Target sequence: MNILVVFAHPNYNQSIINRRFVEEIKKICAIDFHPLNELYPDGKIDIPFEKNALLRADRVVFQFPLHWYNVTPILKKYVENVLEHGFAYGLDGDKLKGKEFLTAVTVGGPEEAYSRSSANSFTMDDFIKPFEQTAMLTGMNFRKTYAVYNALTLGRENNESKLAQLAKEFIHHITDPYLDPSMKRNVS

Starting binder sequence: RFYFSGLEDRSAETLRRLAQFALRNDDGATAERVLRVLEERHPDDPEIVREAQEQFRAFLARQ

Predicted starting complex, target first:
Amino acid sequence: MNILVVFAHPNYNQSIINRRFVEEIKKICAIDFHPLNELYPDGKIDIPFEKNALLRADRVVFQFPLHWYNVTPILKKYVENVLEHGFAYGLDGDKLKGKEFLTAVTVGGPEEAYSRSSANSFTMDDFIKPFEQTAMLTGMNFRKTYAVYNALTLGRENNESKLAQLAKEFIHHITDPYLDPSMKRNVS
Amino acid sequence: RFYFSGLEDRSAETLRRLAQFALRNDDGATAERVLRVLEERHPDDPEIVREAQEQFRAFLARQ
Repeated sequence: MNILVVFAHPNYNQSIINRRFVEEIKKICAIDFHPLNELYPDGKIDIPFEKNALLRADRVVFQFPLHWYNVTPILKKYVENVLEHGFAYGLDGDKLKGKEFLTAVTVGGPEEAYSRSSANSFTMDDFIKPFEQTAMLTGMNFRKTYAVYNALTLGRENNESKLAQLAKEFIHHITDPYLDPSMKRNVS
Repeated sequence: RFYFSGLEDRSAETLRRLAQFALRNDDGATAERVLRVLEERHPDDPEIVREAQEQFRAFLARQ
């Protein structure tokens, strides 16, 4: 399975958990790793190149911090510029059809801030819906998100045993050939 | 080791940044490969090449 990781962290050096995840990625030499902020420091995305990388991939992973409940700026540019009409959707836009798609997100705050309760409005699943809809539009098979909470606390504590466990779970998740299908189930 | 596709098609600044990223992640072999591509493909960008060479030499000195 060919995996493309589209990595979009604006402050990589400040994220202990994302750095730990990237250390696991580099142990898997077959993962095509696109650190967008380092590739495109001026924000000018090489569209033909990124399209070719998508064509080669069986699975696409967006790895980013969920800043303001959404993608980081360079990742938004990637989606708008690379996933264009006639390639990713629309007439003759079937080039991503059948590929797997998932997100790997980190958030600074605790899980309960993203859980439905009497005090909270929306869940992590709610914030992921736009990515699931993007998969539906492009014909990709959406797979469940990998989410890590308390990224600020994880960085402050810097507990290697806990970081190592999360990093192994991360790599197991993004490389698992049997991840759950999209939320739309087979209806008999 | 990281796999960065399309190195030979990248700008000098992008290559310098990828080499730096590899060094920050203790991947000296990838950083050296990226530096060689930068040197071969971008001889007309001597300040960028020099900066990448200095970063790599500093990394080697810490080994």

The target is a bacterial protein with a flavodoxin-like fold. The starting minibinder lays its opening loop along the target's I31–H34 strand, while its first helix reaches from target Y12 to L39. Structures and outcomes here are all computed rather than measured, so each verdict on binding is a prediction. Every round edits the best design so far and is compared with it, and only an improvement is carried forward.

## Round 1: R10→K

Binder R10, in the opening loop, packs against target Y40 and F49, hydrogen-bonds to Y40 and forms a salt bridge with D46. Is predicted binding worse or better with R10→K?

Prediction: Worse. The variant has no reliable pose. Lysine keeps the charge, so the difference may lie in arginine's flat guanidinium group, which can engage several partners at once.

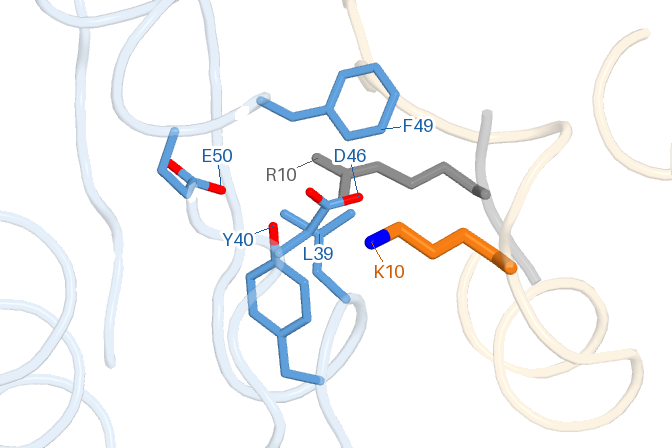
R10→K near target Y40, D46 and F49, with the old side chain gray, the new one orange and target residues blue. In every panel, a dashed line is a polar contact in that particular model; the text follows the consensus of the predictions, so the two can differ.

## Round 2: N25→R

Binder N25, on the first helix, rests against target Y12 and hydrogen-bonds to it, while its backbone bonds to target K26. Which direction does predicted binding move with N25→R?

Prediction: Downward. No dependable placement emerges. A long, charged side chain may be too much for a spot that suits a compact amide.

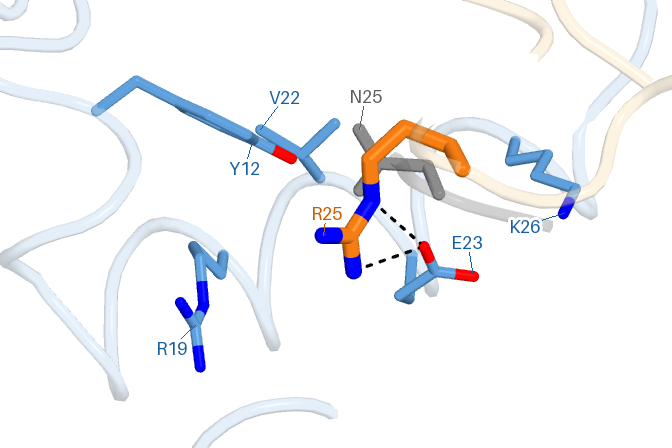
N25→R near target Y12, V22 and K26.

## Round 3: F4→Y

Binder F4, in the loop, lies against target F33 and P35. Is F4→Y predicted to make the binder less effective?

Prediction: Yes, less effective. The binder's position becomes uncertain. Tyrosine adds only a hydroxyl, which may find no partner on this nonpolar patch.

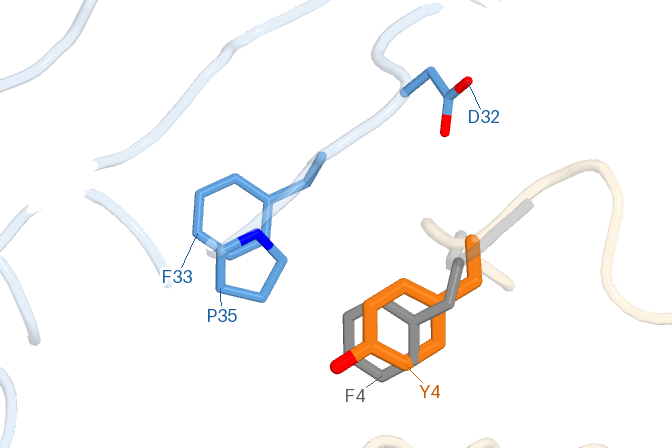
F4→Y near target F33 and P35.

## Round 4: N25→D

Binder N25 meets target Y12 through an uncharged amide. Does the N25→D variant gain or lose predicted affinity?

Prediction: It loses affinity. No trustworthy pose is found. Aspartate is about the same size, so its charge, or the loss of the amide's hydrogen-bond donor, is a plausible cause.

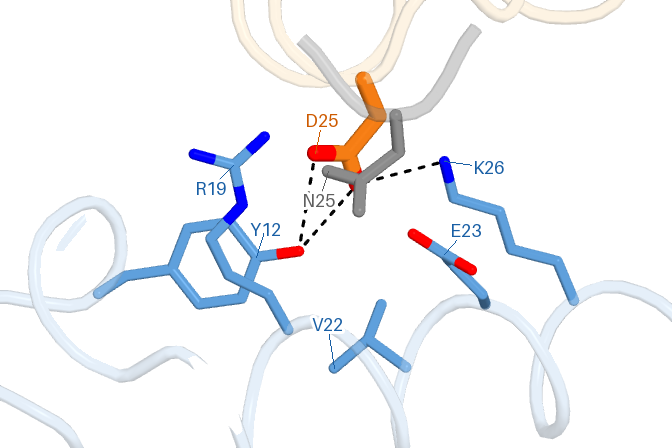
N25→D near target Y12, E23 and K26.

## Round 5: F21→Y

Binder F21, on the first helix, nestles among target Y12, V22, F33 and E38. Is F21→Y likely to make the binder stickier?

Prediction: No, likely less sticky. The complex cannot be modelled with confidence. The ring's surroundings are largely nonpolar, and burying a hydroxyl there could be costly.

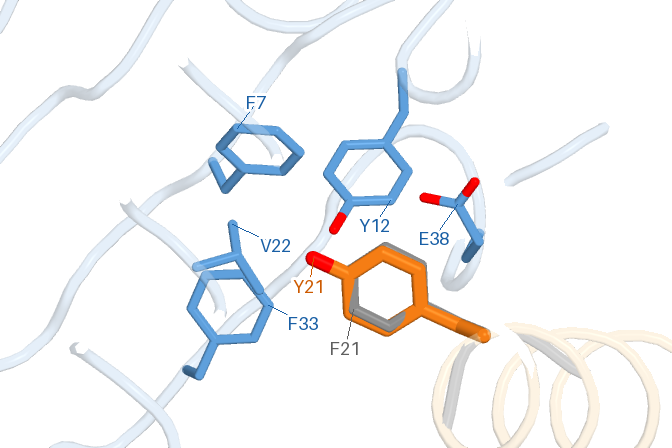
F21→Y, laid onto the earlier design's pose, near target Y12, V22, F33 and E38.

## Round 6: L18→F

Binder L18, on the same helix face, touches target P35 and L39. Is the L18→F variant expected to hold on more tightly?

Prediction: Seemingly not; its grip loosens. Its pose is unresolved. Both residues are hydrophobic, which suggests that the larger, rigid ring fits the space poorly.

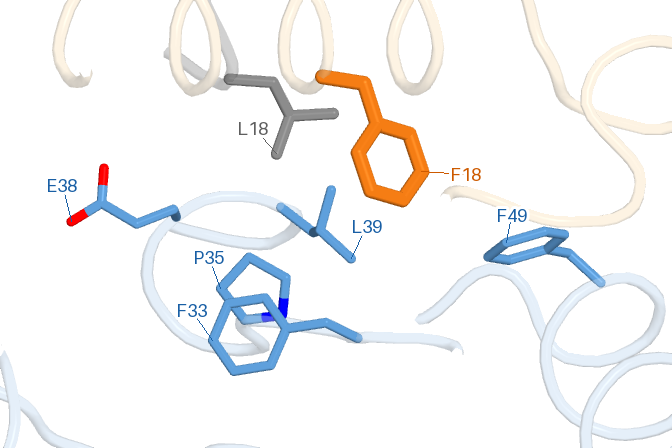
L18→F near target F33, P35 and L39.

## Round 7: R17→Q

Binder R17 extends from the first helix across target E38 and P41. Is predicted binding worse or better with R17→Q?

Prediction: Worse. There is no reliable pose to inspect. Glutamine is shorter and neutral, so it may give up both reach and attraction to the acidic E38.

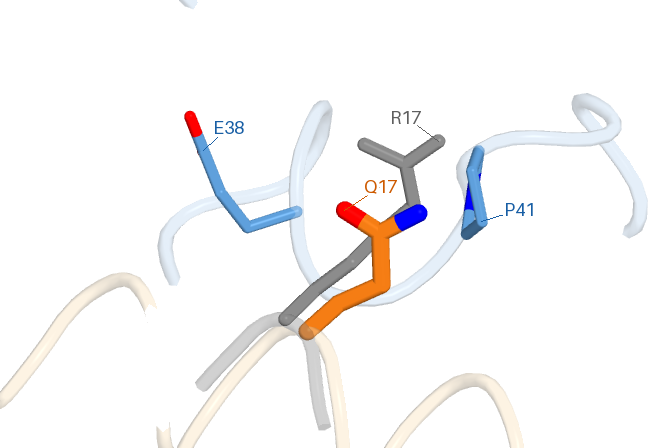
R17→Q near target E38 and P41.

## Round 8: R17→V

Binder R17 covers target E38 and P41 with a long, flexible side chain. Which direction does predicted binding move with R17→V?

Prediction: Downward. The placement is again doubtful. Valine, like glutamine, lacks arginine's length and charge, and its branched shape is also less suited to a helix.

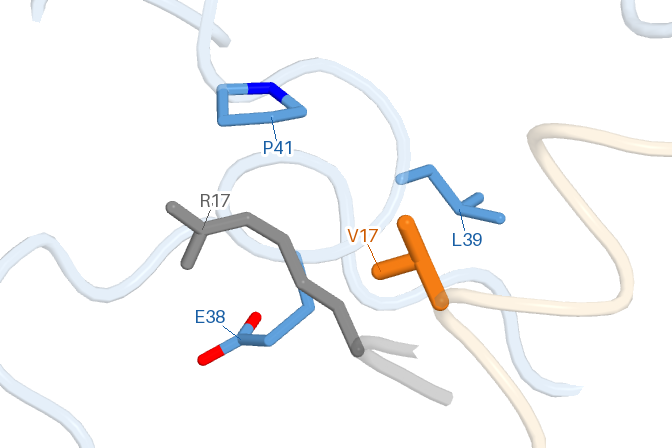
R17→V near target E38, L39 and P41.

## Round 9: S5→K

Binder S5, in the loop, hydrogen-bonds to target D32 and H34. Is S5→K predicted to make the binder less effective?

Prediction: No, far more effective, and the edit is kept. K5 packs against target D32, bonds to it through its own backbone and hydrogen-bonds to the backbone of C29. Binder Y3 gains contact with target I25, K26 and F33, although binder R10 loses its salt bridge with D46. A longer side chain seems to seat the loop better along the strand.

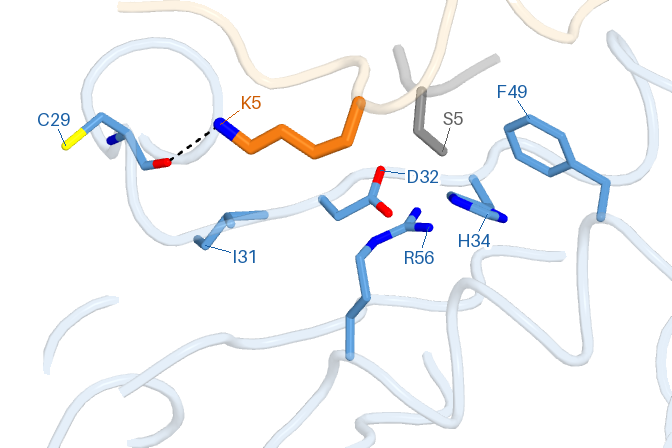
S5→K near target C29, D32 and H34.

## Round 10: G6→H

Binder G6, next along the loop in the K5 design, only grazes target F49. Does the G6→H variant gain or lose predicted affinity?

Prediction: It loses a great deal. H6 packs against target F49 and R56 and hydrogen-bonds to R56, while binder N25 and D27 lose contact with target K26. The new contacts do not explain the drop; the loop may need glycine's backbone freedom.

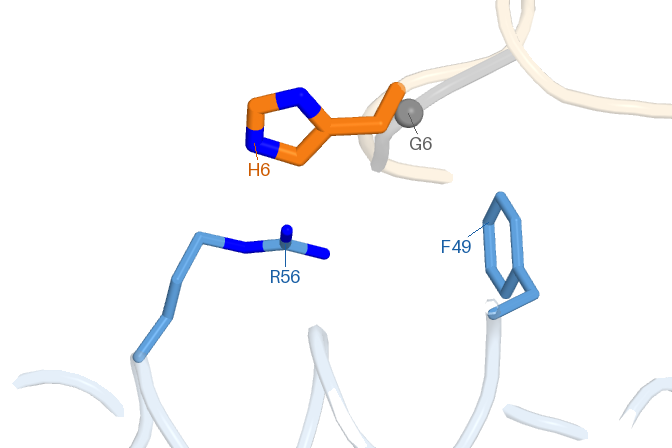
G6→H near target F49 and R56.

## Round 11: N25→S

Binder N25 still packs against and hydrogen-bonds to target Y12, with a backbone bond to K26. Is N25→S likely to make the binder stickier?

Prediction: No, likely less sticky. Serine keeps the hydrogen bond to Y12 but loses the packing and the K26 bond. Together with the arginine and aspartate results, this suggests that asparagine's size and neutral polarity both matter.

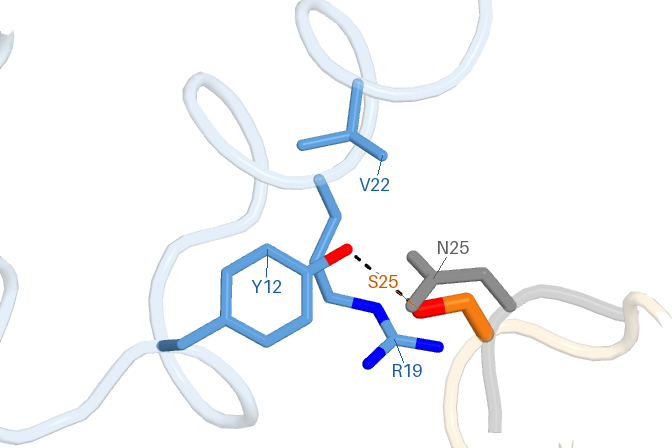
N25→S near target Y12, R19 and V22.

## Round 12: F4→Y

Binder F4 still sits on target F33 and P35, now with K5 as its neighbor. Is this F4→Y variant expected to hold on more tightly?

Prediction: Seemingly not; its grip loosens greatly. No convincing pose forms. The hydroxyl appears unwelcome whether serine or lysine sits next door.

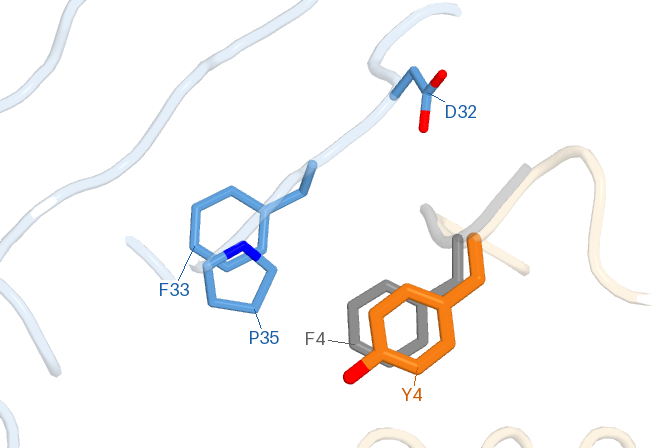
F4→Y in the K5 design, near target D32, F33 and P35.

## Round 13: K5→W

Binder K5 lies against target D32, with hydrogen bonds to that residue and to the backbone of C29. Is predicted binding worse or better with K5→W?

Prediction: Better, and W5 is carried forward. It spreads over target N2, A30, I31 and D32, retains the backbone bond to D32 and hydrogen-bonds to the backbone of I31. The broad indole ring probably covers this surface more fully than serine or lysine. Binder N25 and D27 lose contact with target K26, so those contacts look dispensable.

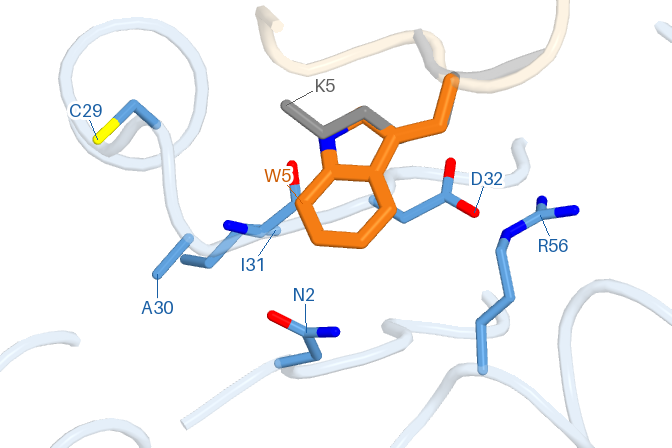
K5→W near target N2, A30, I31 and D32.

## Round 14: G6→H

Binder G6, now following W5, makes only faint contact with target F49. Which direction does predicted binding move with G6→H?

Prediction: Sharply downward. H6 again packs against target F49 and R56, this time with no other contacts lost. That points toward a cost in loop shape, which the contacts alone cannot show.

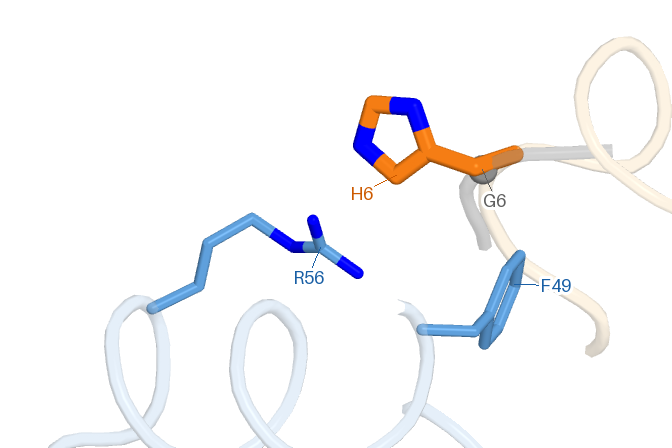
G6→H in the W5 design, near target F49 and R56.

## Round 15: T14→A

Binder T14, on the first helix, starts the run hydrogen-bonded to the backbone of target L39 but by now just brushes that residue. Is T14→A predicted to make the binder less effective?

Prediction: No, more effective, so A14 stays. Alanine also makes little contact, but binder R17 now packs against target L39. The smaller residue may give R17 room, and alanine also favors a helix more than threonine does.

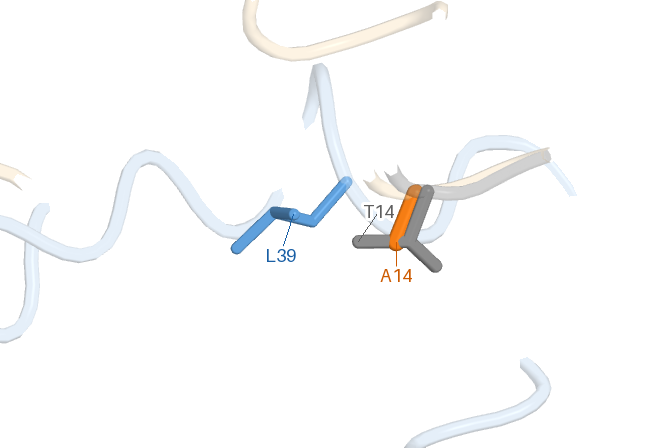
T14→A near target L39.

## Round 16: D9→E

Binder D9, in the loop, leans on target F49. Does the D9→E variant gain or lose predicted affinity?

Prediction: Neither, to any clear degree, so D9 remains. Glutamate has the same charge and makes the same contact, and its extra length seems to add nothing.

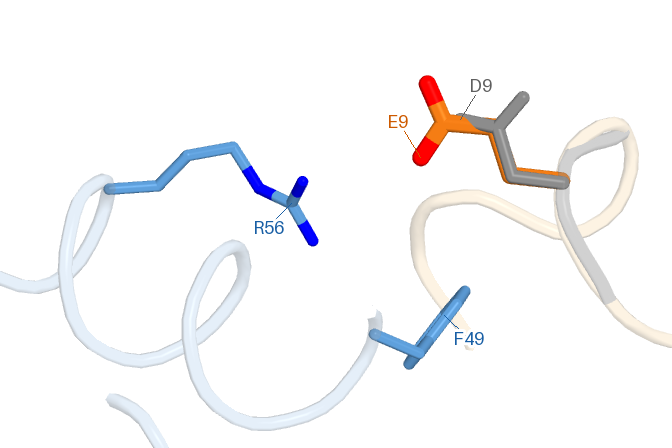
D9→E near target F49 and R56.

## Round 17: W5→K

Binder W5 covers target N2, A30, I31 and D32, and the design now includes A14. Is W5→K likely to make the binder stickier?

Prediction: No, likely less sticky. Lysine regains its bond to the backbone of target C29 and stays on D32, but gives up N2, A30 and I31. This supports the inference that broad coverage matters more here than charge.

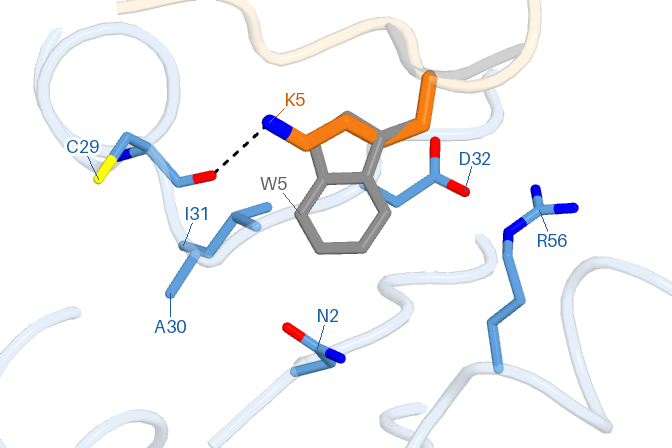
W5→K near target N2, C29, A30, I31 and D32.

## What the target wants

The best design overall comes from round 15. It carries S5→W (by way of lysine) and T14→A, has a confidently modelled interface and is predicted to bind far better than the start.

Final binder sequence: RFYFWGLEDRSAEALRRLAQFALRNDDGATAERVLRVLEERHPDDPEIVREAQEQFRAFLARQ

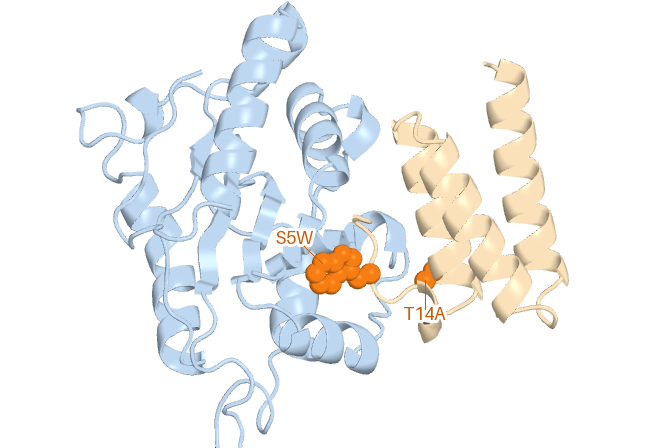
The whole final complex, with the target pale blue, the binder pale orange and side chains that differ from the start as orange spheres.

In the binder's loop, the predictions favor aromatic residues along the target's strand. Y3, never edited, pairs backbone to backbone with target F33, F4 packs against the same residue, and W5 covers N2 and A30–D32. Position 6 does better as glycine than as histidine, while position 9 accepts either acidic residue. R10 is preferred to lysine and ends up bonded to target Y40 and salt-bridged to E50.

On the binder's first helix, they favor a small alanine at 14 and a long arginine at 17, lying across target E38, L39 and P41. Leucine at 18 and phenylalanine at 21 supply hydrophobic packing around target F33, P35 and L39, and a neutral asparagine at 25 meets target Y12.

The predictions argue against hydroxyls on F4 or F21, extra bulk at 6 or 18, shorter neutral replacements for R17, and a charged or smaller residue at 25.